# Chemistry at a Helical Groove: Building a Binder for a MerR-Type Protein

The target is an HTH merR-type domain-containing protein from a Chloroflexota bacterium. Every structure and every outcome here is computed; nothing has been measured in a laboratory.

Target: MQNRGLYIISVAAGILEMHPQTLRKYERAGFIEPPRSGAIRLYSESDIARLRLIKHFVENMGLNIPGVRLALRLTERLVDLIDHIPARGPVNQRVLREIEGMFGDLGLRVQPNQSASSPPNNERDSNESFQVFRDEVIRFITHR

Its binding site poses a mixed problem. Helices line it with greasy side chains, among them Leu70, Leu74, Leu78, Phe103, Leu106, Phe130 and Phe133. Charged Glu100 and Arg134 sit among them, and a loop from Ile85 to Val91 offers backbone groups that want hydrogen-bonding partners. A binder must cover the grease without stranding the polar groups.

The binder is a 64-residue minibinder of three helices, with helix 2 running through the middle of the interface.

Starting design: MTEEELKEFFKRFLRNILNPESSKEDKLDYLLEQVYRLIKQVKDGKDPEVIERIFKEAKKEVLS

Here is the predicted structure of the unmutated complex.
């Protein structure tokens, strides 16, 4: 019976439409840490969602490895912030400090991709790119 | 984006996040949109010390 949420590398690569070597590259970069059963990597639903975010950062936003690392750090801070936003009332000083930290992290320079693939300057394409980002972050939050 | 435009952006952001009447879901949607915008600006090479200074100025103005 198919267990939801654990995939070997070939299945994960197929789902993501990525080459398995690209998944290994991202693991070596520290972007994902799939659990292992012996020598076999088992990708969780959370790993898949994280990899979709990485794909978006590389392919749609043109980020290089240091840029993806920064974007992932910001996404993780955002996910942590959501847990501290109260259902009622104003956000507190802890949330404000986390937001300040995120803006500080965003101030770090990110080298653009050397292939110089500029994203389309079409405002319509920019809105679709945000929706992909939003959907993938929400999916990541759901599967953490 | 000029420094003054960035400060006004941060002030608007802070007012939205501090609004006690907005729901958690509205705050989340707003936060996601703003983080996405900021990721794009980091790609454009903004100086991190300038970003941090402007945010602190905006925070003071909103919280004063």
């Amino acid at each position: 019976m198919q267990n939801r949420g654990l995939y070997i590398i070939s299945v994960a690569a197929g789902i993501l439409e990525m080459h398995p070597q690209t998944l290994r590259k991202y693991e070596r970069a520290g972007f994902i840490e799939p659990p292992r059963s012996g020598a076999i990597r088992l990708y969780s639903e959370s790993d898949i969602a994280r990899l979709r975010l990485i794909k978006h950062f590389v392919e749609n936003m043109g980020l290089n490895i240091p840029g993806v690392r920064l974007a992932l750090r910001l996404t993780e801070r955002l996910v942590d912030l959501i847990d501290h936003i109260p259902a009622r009332g104003p956000v507190n000083q802890r949330v404000l400090r986390e937001i300040e930290g995120m803006f500080g992290d965003l101030g770090l320079r990110v080298q653009p991709n050397q292939s110089a693939s500029s994203p389309p300057n079409n405002e319509r394409d920019s809105n679709e790119s945000f929706q992909v980002f939003r959907d993938e972050v929400i999916r990541f939050i759901t599967h953490r | 984006m000029t420094e003054e435009e960035l400060k006004e952006f941060f002030k608007r952001f802070l007012r939205n996040i501090l609004n006690p009447e907005s729901s958690k879901e509205d705050k989340l949607d707003y936060l996601l949109e703003q983080v996405y915008r900021l990721i794009k600006q980091v790609k454009d090479g903004k100086d991190p010390e300038v970003i941090e200074r402007i945010f602190k100025e905006a925070k003071k103005e909103v919280l004063s």

This is the first template. Each step asks what a pair of mutations does to it.

## Helix 2 and the loop before it

Step 1. Lys24, at the start of helix 2, packs on the target's Ile82 and Ile85, and its side chain hydrogen-bonds to their backbone. Val42, near the helix's far end, packs on the target's Leu70, Leu106 and Val110. What happens with threonine in place of Lys24 and isoleucine in place of Val42?

Result: the double mutant is predicted to bind worse, so the template stays. The model gives no reliable placement for either new side chain. Threonine is probably too short to replace lysine's reach, but the pair cannot be separated.

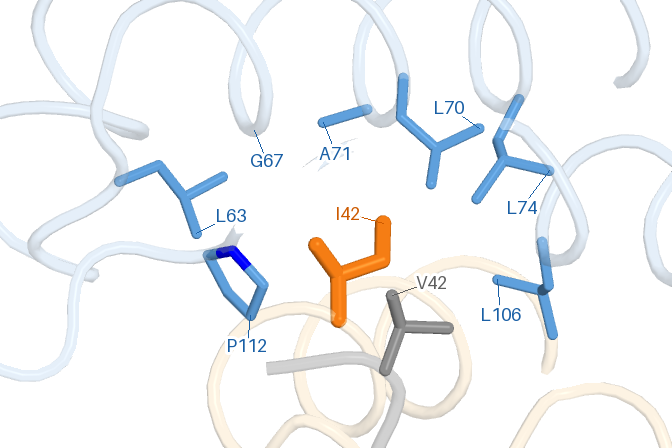
Isoleucine in place of Val42 (old side chain gray, new one orange), near the target's Leu70, Leu74 and Leu106 (blue). In every panel, a dashed line is a polar contact in that particular model; some don't hold up in repeat predictions, and the text doesn't count them.

Step 2. Leu31, midway along helix 2, packs on the target's Leu78 and Leu81. What do glutamate in place of Lys24 and tryptophan in place of Leu31 do?

Result: this is a poorer predicted binder, and the template is kept. Neither new residue can be placed with confidence. Glutamate reverses lysine's charge, which may cost the contacts with the loop backbone; tryptophan's share is unknown.

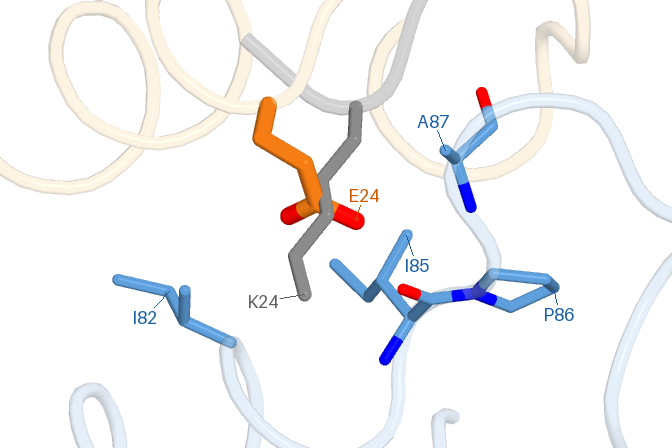
Glutamate in place of Lys24, near the target's Ile82, Ile85, Pro86 and Ala87.

Step 3. Pro20, in the loop between helices 1 and 2, only grazes the target's Gly89 and Pro90. Tyr36, in helix 2, packs on the target's Met61, Ser129, Phe130 and Phe133, with hydrogen bonds to Ser129 and to the backbone of Phe130. How does the design fare with phenylalanine in place of Pro20 and lysine in place of Tyr36?

Result: it is inferior by the score, and the template does not change. The new contacts are too uncertain to read. Lysine lacks the aromatic ring that tyrosine sets among greasy neighbors, a likely part of the loss.

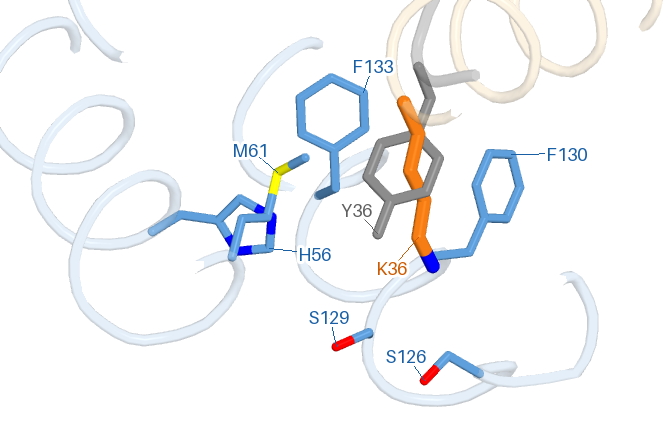
Lysine in place of Tyr36, near the target's Met61, Ser129, Phe130 and Phe133.

## Along helix 2 and its neighbors

Step 4. Leu63, at the end of helix 3, lies just within reach of the target's Gln93 and Leu96. Can valine replace Leu31 while methionine replaces Leu63?

Result: predicted binding is essentially unchanged, and the template stands. Val31 still packs on the target's Leu78 but loses Leu81, while Met63 now packs on Leu96. Both mutations keep nonpolar character, which may be why little shifts.

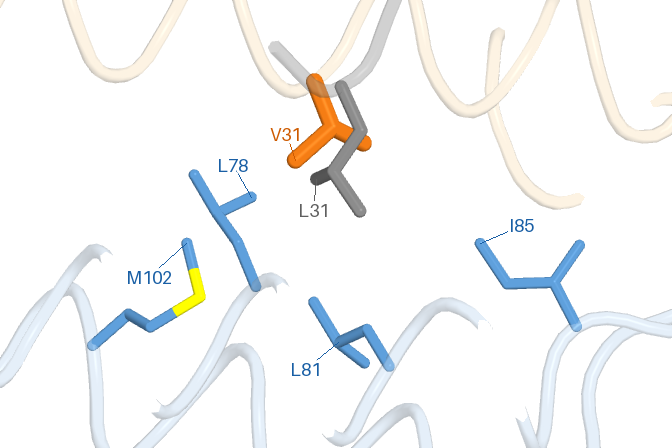
Valine in place of Leu31, near the target's Leu78, Leu81, Ile85 and Met102.

Step 5. Lys56, in helix 3, packs on the target's Glu100 and forms a salt bridge with it. What follows from asparagine in place of Lys24 and glycine in place of Lys56?

Result: the design is expected to be a weaker binder and is set aside. No dependable contacts emerge at either position. Both mutations remove a positive charge, and glycine cannot form the salt bridge, but the two effects remain tangled.

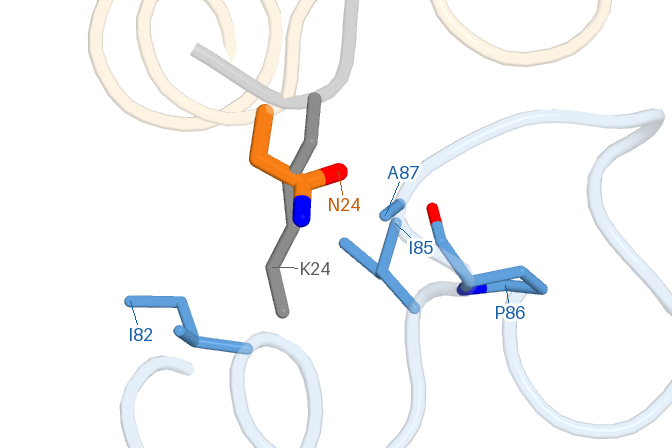
Asparagine in place of Lys24, near the target's Ile82, Ile85, Pro86 and Ala87.

Step 6. What if methionine takes the place of Pro20 and alanine the place of Lys24?

Result: the pair is predicted to bind more weakly, leaving the template as it was. The modelled placement is again unreliable. Alanine has no polar group to offer the loop backbone, a plausible cost, though methionine may contribute too.

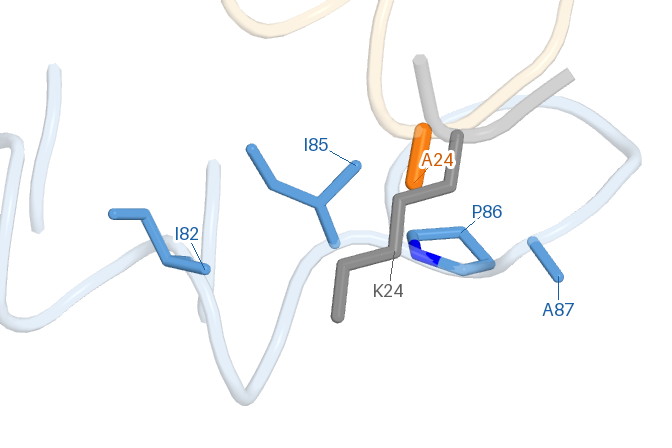
Alanine in place of Lys24, near the target's Ile82, Ile85, Pro86 and Ala87.

Step 7. Lys27, one turn after Lys24, packs on the target's Ile85 and Val91. Lys43, near the end of helix 2, has no steady contact. What does glycine in place of both do?

Result: by the score the double mutant is inferior, and the template remains. Its contacts cannot be trusted. Glycine has no side chain with which to keep Lys27's packing, and it also tends to loosen helices; either could matter.

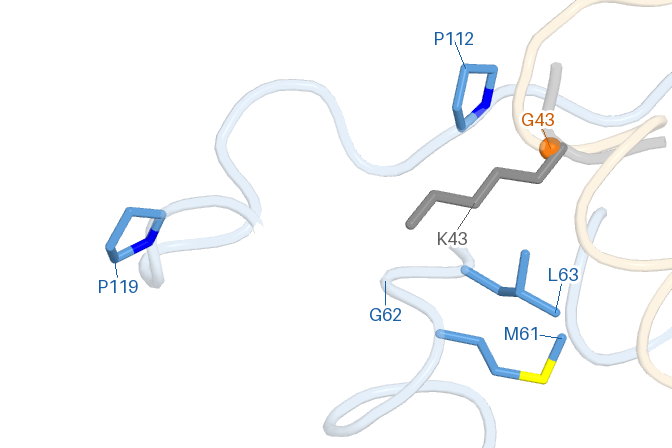
Glycine in place of Lys43, near the target's Met61, Gly62 and Leu63.

Step 8. Leu18, near the end of helix 1, packs on the target's Val91. How do asparagine in place of Leu18 and arginine in place of Lys43 compare with the template?

Result: the two designs are predicted to bind about equally well, so the template is retained. Asn18 packs on the target's Pro90, and its side chain hydrogen-bonds to the backbone of Val91. Arg43 comes only loosely near Gln111 and Gln114. The new polar contact may offset the lost greasy one.

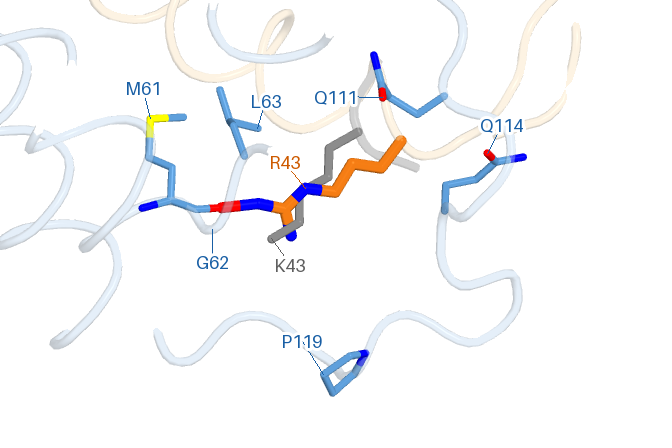
Arginine in place of Lys43, near the target's Gly62, Leu63, Gln111 and Gln114.

Step 9. Leu38, in helix 2, packs on the target's Phe103 and Leu106. What becomes of the interface with lysine in place of Leu31 and threonine in place of Leu38?

Result: this is a poorer predicted binder, and the template holds. Neither residue has a dependable pose. Both mutations put polar groups where leucines met greasy neighbors, a probable penalty that cannot be divided between them.

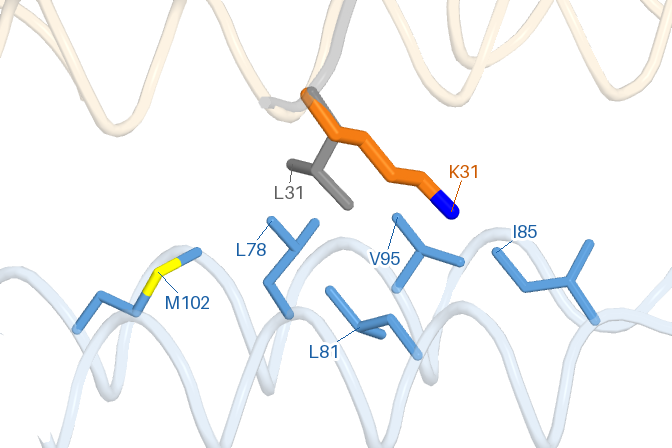
Lysine in place of Leu31, near the target's Leu78, Leu81, Ile85 and Met102.

## The middle of helix 2 and the facing side of helix 3

Step 10. Leu32, in helix 2, packs on the target's Leu78 and Val137. Gln34, two residues on, has no steady contact. What do isoleucine in place of Leu32 and tyrosine in place of Gln34 bring?

Result: the double mutant is predicted to bind far better and becomes the new template. Ile32 keeps its two contacts and adds the target's Phe133, Arg134 and Ile138. Tyr34 packs on Ile99 and Met102, and its side chain hydrogen-bonds to the backbone of Ile99. Tyrosine's mix of ring and hydroxyl seems to suit this spot, but neither mutation is tested alone.

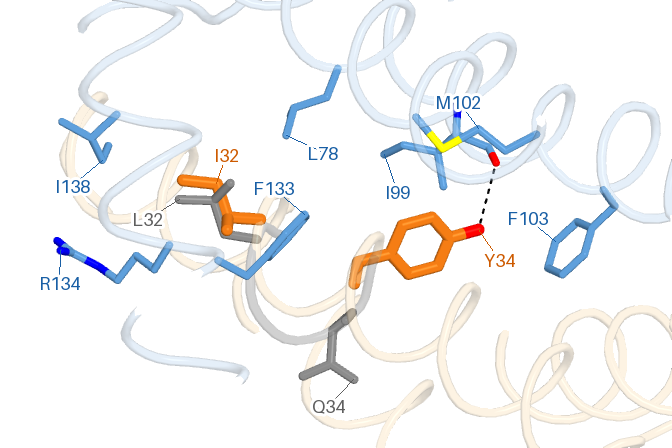
Isoleucine in place of Leu32 and tyrosine in place of Gln34, near the target's Leu78, Ile99, Met102, Phe133 and Arg134.

Step 11. Glu33, in helix 2, packs on the target's Phe130; Ile51, in helix 3, packs on Phe103 and Leu106. Do histidine in place of Glu33 and valine in place of Ile51 alter the prediction?

Result: hardly at all, and the template is unchanged. His33 still packs on Phe130. The smaller Val51 only brushes Phe103, while the binder's Tyr34 gains packing there, which perhaps compensates.

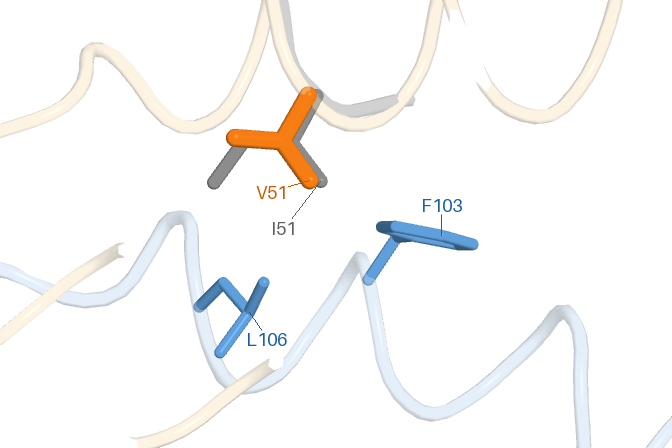
Valine in place of Ile51, near the target's Phe103 and Leu106.

Step 12. Asn19, in the first loop, only grazes the target's Gly89. Phe55, in helix 3, packs on Ile99, Glu100 and Phe103. What is the effect of aspartate in place of Asn19 and tyrosine in place of Phe55?

Result: the design is superior by the score, and both mutations enter the template. Tyr55 still packs on Glu100 and Phe103 and now hydrogen-bonds to Glu100, though it gives up Ile99. Asp19 stays at the margin, near Gly89 and Pro90. The added hydroxyl is a likely source of the gain, not a proven one.

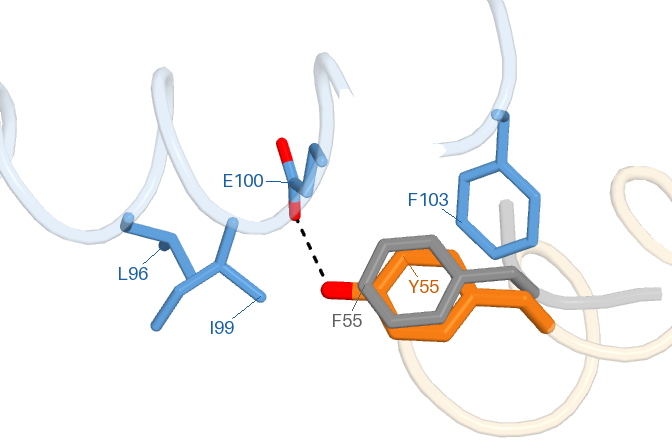
Tyrosine in place of Phe55, near the target's Ile99, Glu100 and Phe103.

## From the loop contacts to the aromatic pocket

Step 13. Ile17, in helix 1, packs on the target's Val91 and shares a backbone hydrogen bond with it. Tyr36 packs on Met61, Ser129, Phe130 and Phe133. What do phenylalanine in place of Ile17 and isoleucine in place of Tyr36 change?

Result: the pair is expected to be a weaker binder, so the template stays. Phe17 packs more widely, on the target's Ile85, Val91, Val95 and Ile99, but its backbone bond to Val91 disappears. Ile36 keeps only Phe130 and Phe133, perhaps because it is smaller than tyrosine.

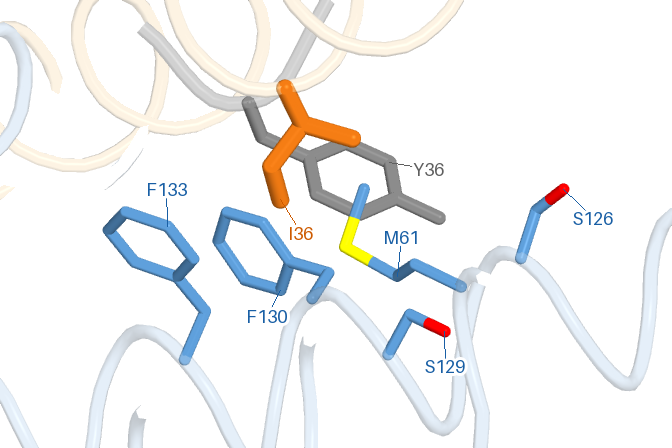
Isoleucine in place of Tyr36, near the target's Met61, Ser129, Phe130 and Phe133.

Step 14. Ile32 now packs on the target's Leu78, Phe130, Phe133, Arg134, Val137 and Ile138, and Val35 on Leu74, Leu78 and Met102. What does leucine at both positions do?

Result: it is predicted to bind worse, and the template is kept. Leu32 loses Phe133 and Arg134; Leu35 loses Met102 but gains Thr75 and Phe133. With contacts both won and lost, the modelled interface does not clearly explain the drop.

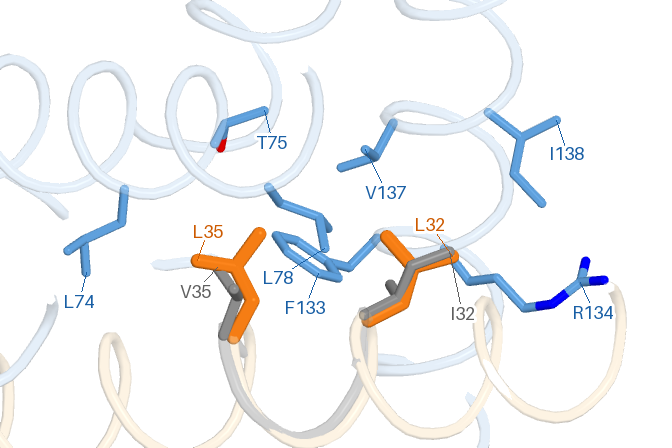
Leucine in place of Ile32 and of Val35, near the target's Leu74, Leu78, Phe133, Arg134 and Val137.

Step 15. Glu21, in the first loop, lies close to the target's Arg88 and Gly89 without firm contact. How does the template compare with a version carrying tyrosine in place of Glu21 and leucine in place of Tyr36?

Result: the altered version is a poorer predicted binder and is not adopted. Tyr21 makes a hydrogen bond to Arg88 through its own backbone. Leu36 keeps Met61, Phe130 and Phe133 but loses Ser129. The missing ring and hydroxyl at position 36 may outweigh the new bond.

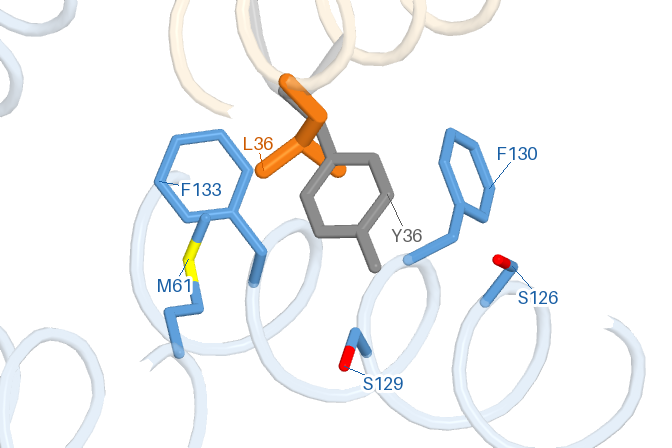
Leucine in place of Tyr36, near the target's Met61, Ser129, Phe130 and Phe133.

Step 16. Tyr34 packs on the target's Ile99, Met102 and Phe103 and hydrogen-bonds to the backbone of Ile99; Glu52, in helix 3, packs on Phe103. What if threonine replaces Tyr34 and aspartate replaces Glu52?

Result: the double mutant is predicted to bind more weakly, and the template stands. Thr34 makes no steady contact, and Asp52 only skims Phe103. Both side chains are shorter than those they replace, which fits the lost packing.

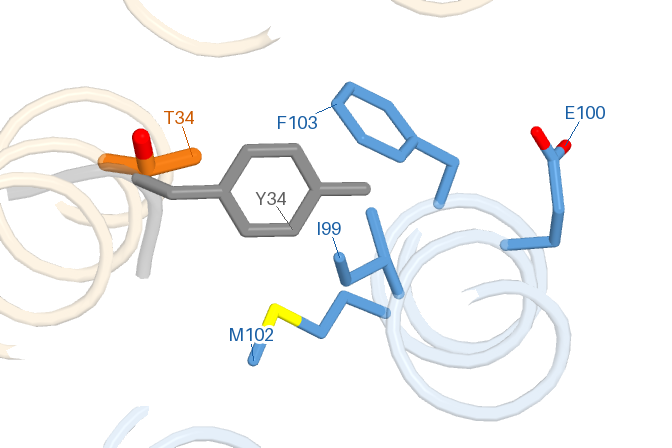
Threonine in place of Tyr34, near the target's Ile99, Glu100, Met102 and Phe103.

## The whole interface

The best design overall is the one from step 12, carrying Asp19, Ile32, Tyr34 and Tyr55. It is predicted to bind far better than the starting design.

Final design: MTEEELKEFFKRFLRNILDPESSKEDKLDYLIEYVYRLIKQVKDGKDPEVIERIYKEAKKEVLS

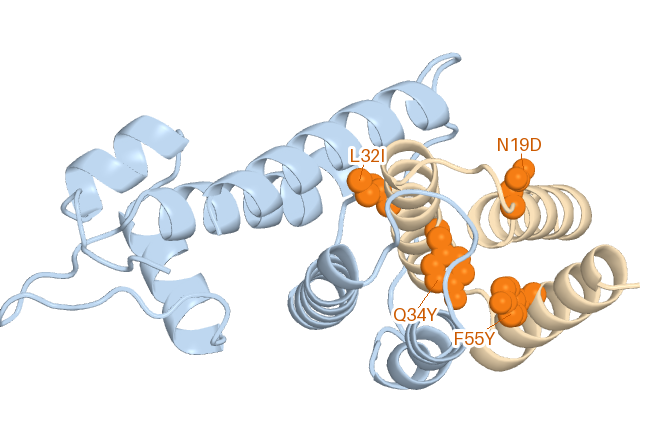
The whole final complex, target pale blue and binder pale orange, with side chains that differ from the start as orange spheres.

## What this target wants from a binder

The predictions favor a helix 2 that is greasy where it meets the groove and polar where it meets the loop. At position 24 they favor lysine: threonine, glutamate, asparagine and alanine all appear in weaker designs, though always with a second mutation. At position 36 they favor tyrosine, since lysine, isoleucine and leucine all fare worse, again in pairs.

Isoleucine at 32 and tyrosine at 34 arrive together with the largest gain, and pairs that replace either one lose ground. Position 31 appears to accept leucine or valine, while lysine and tryptophan occur only in weaker pairs. On helix 3, tyrosine at 55 is favored for meeting both Glu100 and Phe103, and position 51 seems to tolerate isoleucine or valine.

The predictions advise against trading Lys24 for a short or acidic side chain, Tyr36 for a non-aromatic one, or Lys27 and Lys43 together for glycine. Arginine at 43 looks harmless. Bulkier residues at 17 and 20 gain no support, but their partners may be to blame. Testing the paired mutations singly would settle much of this doubt.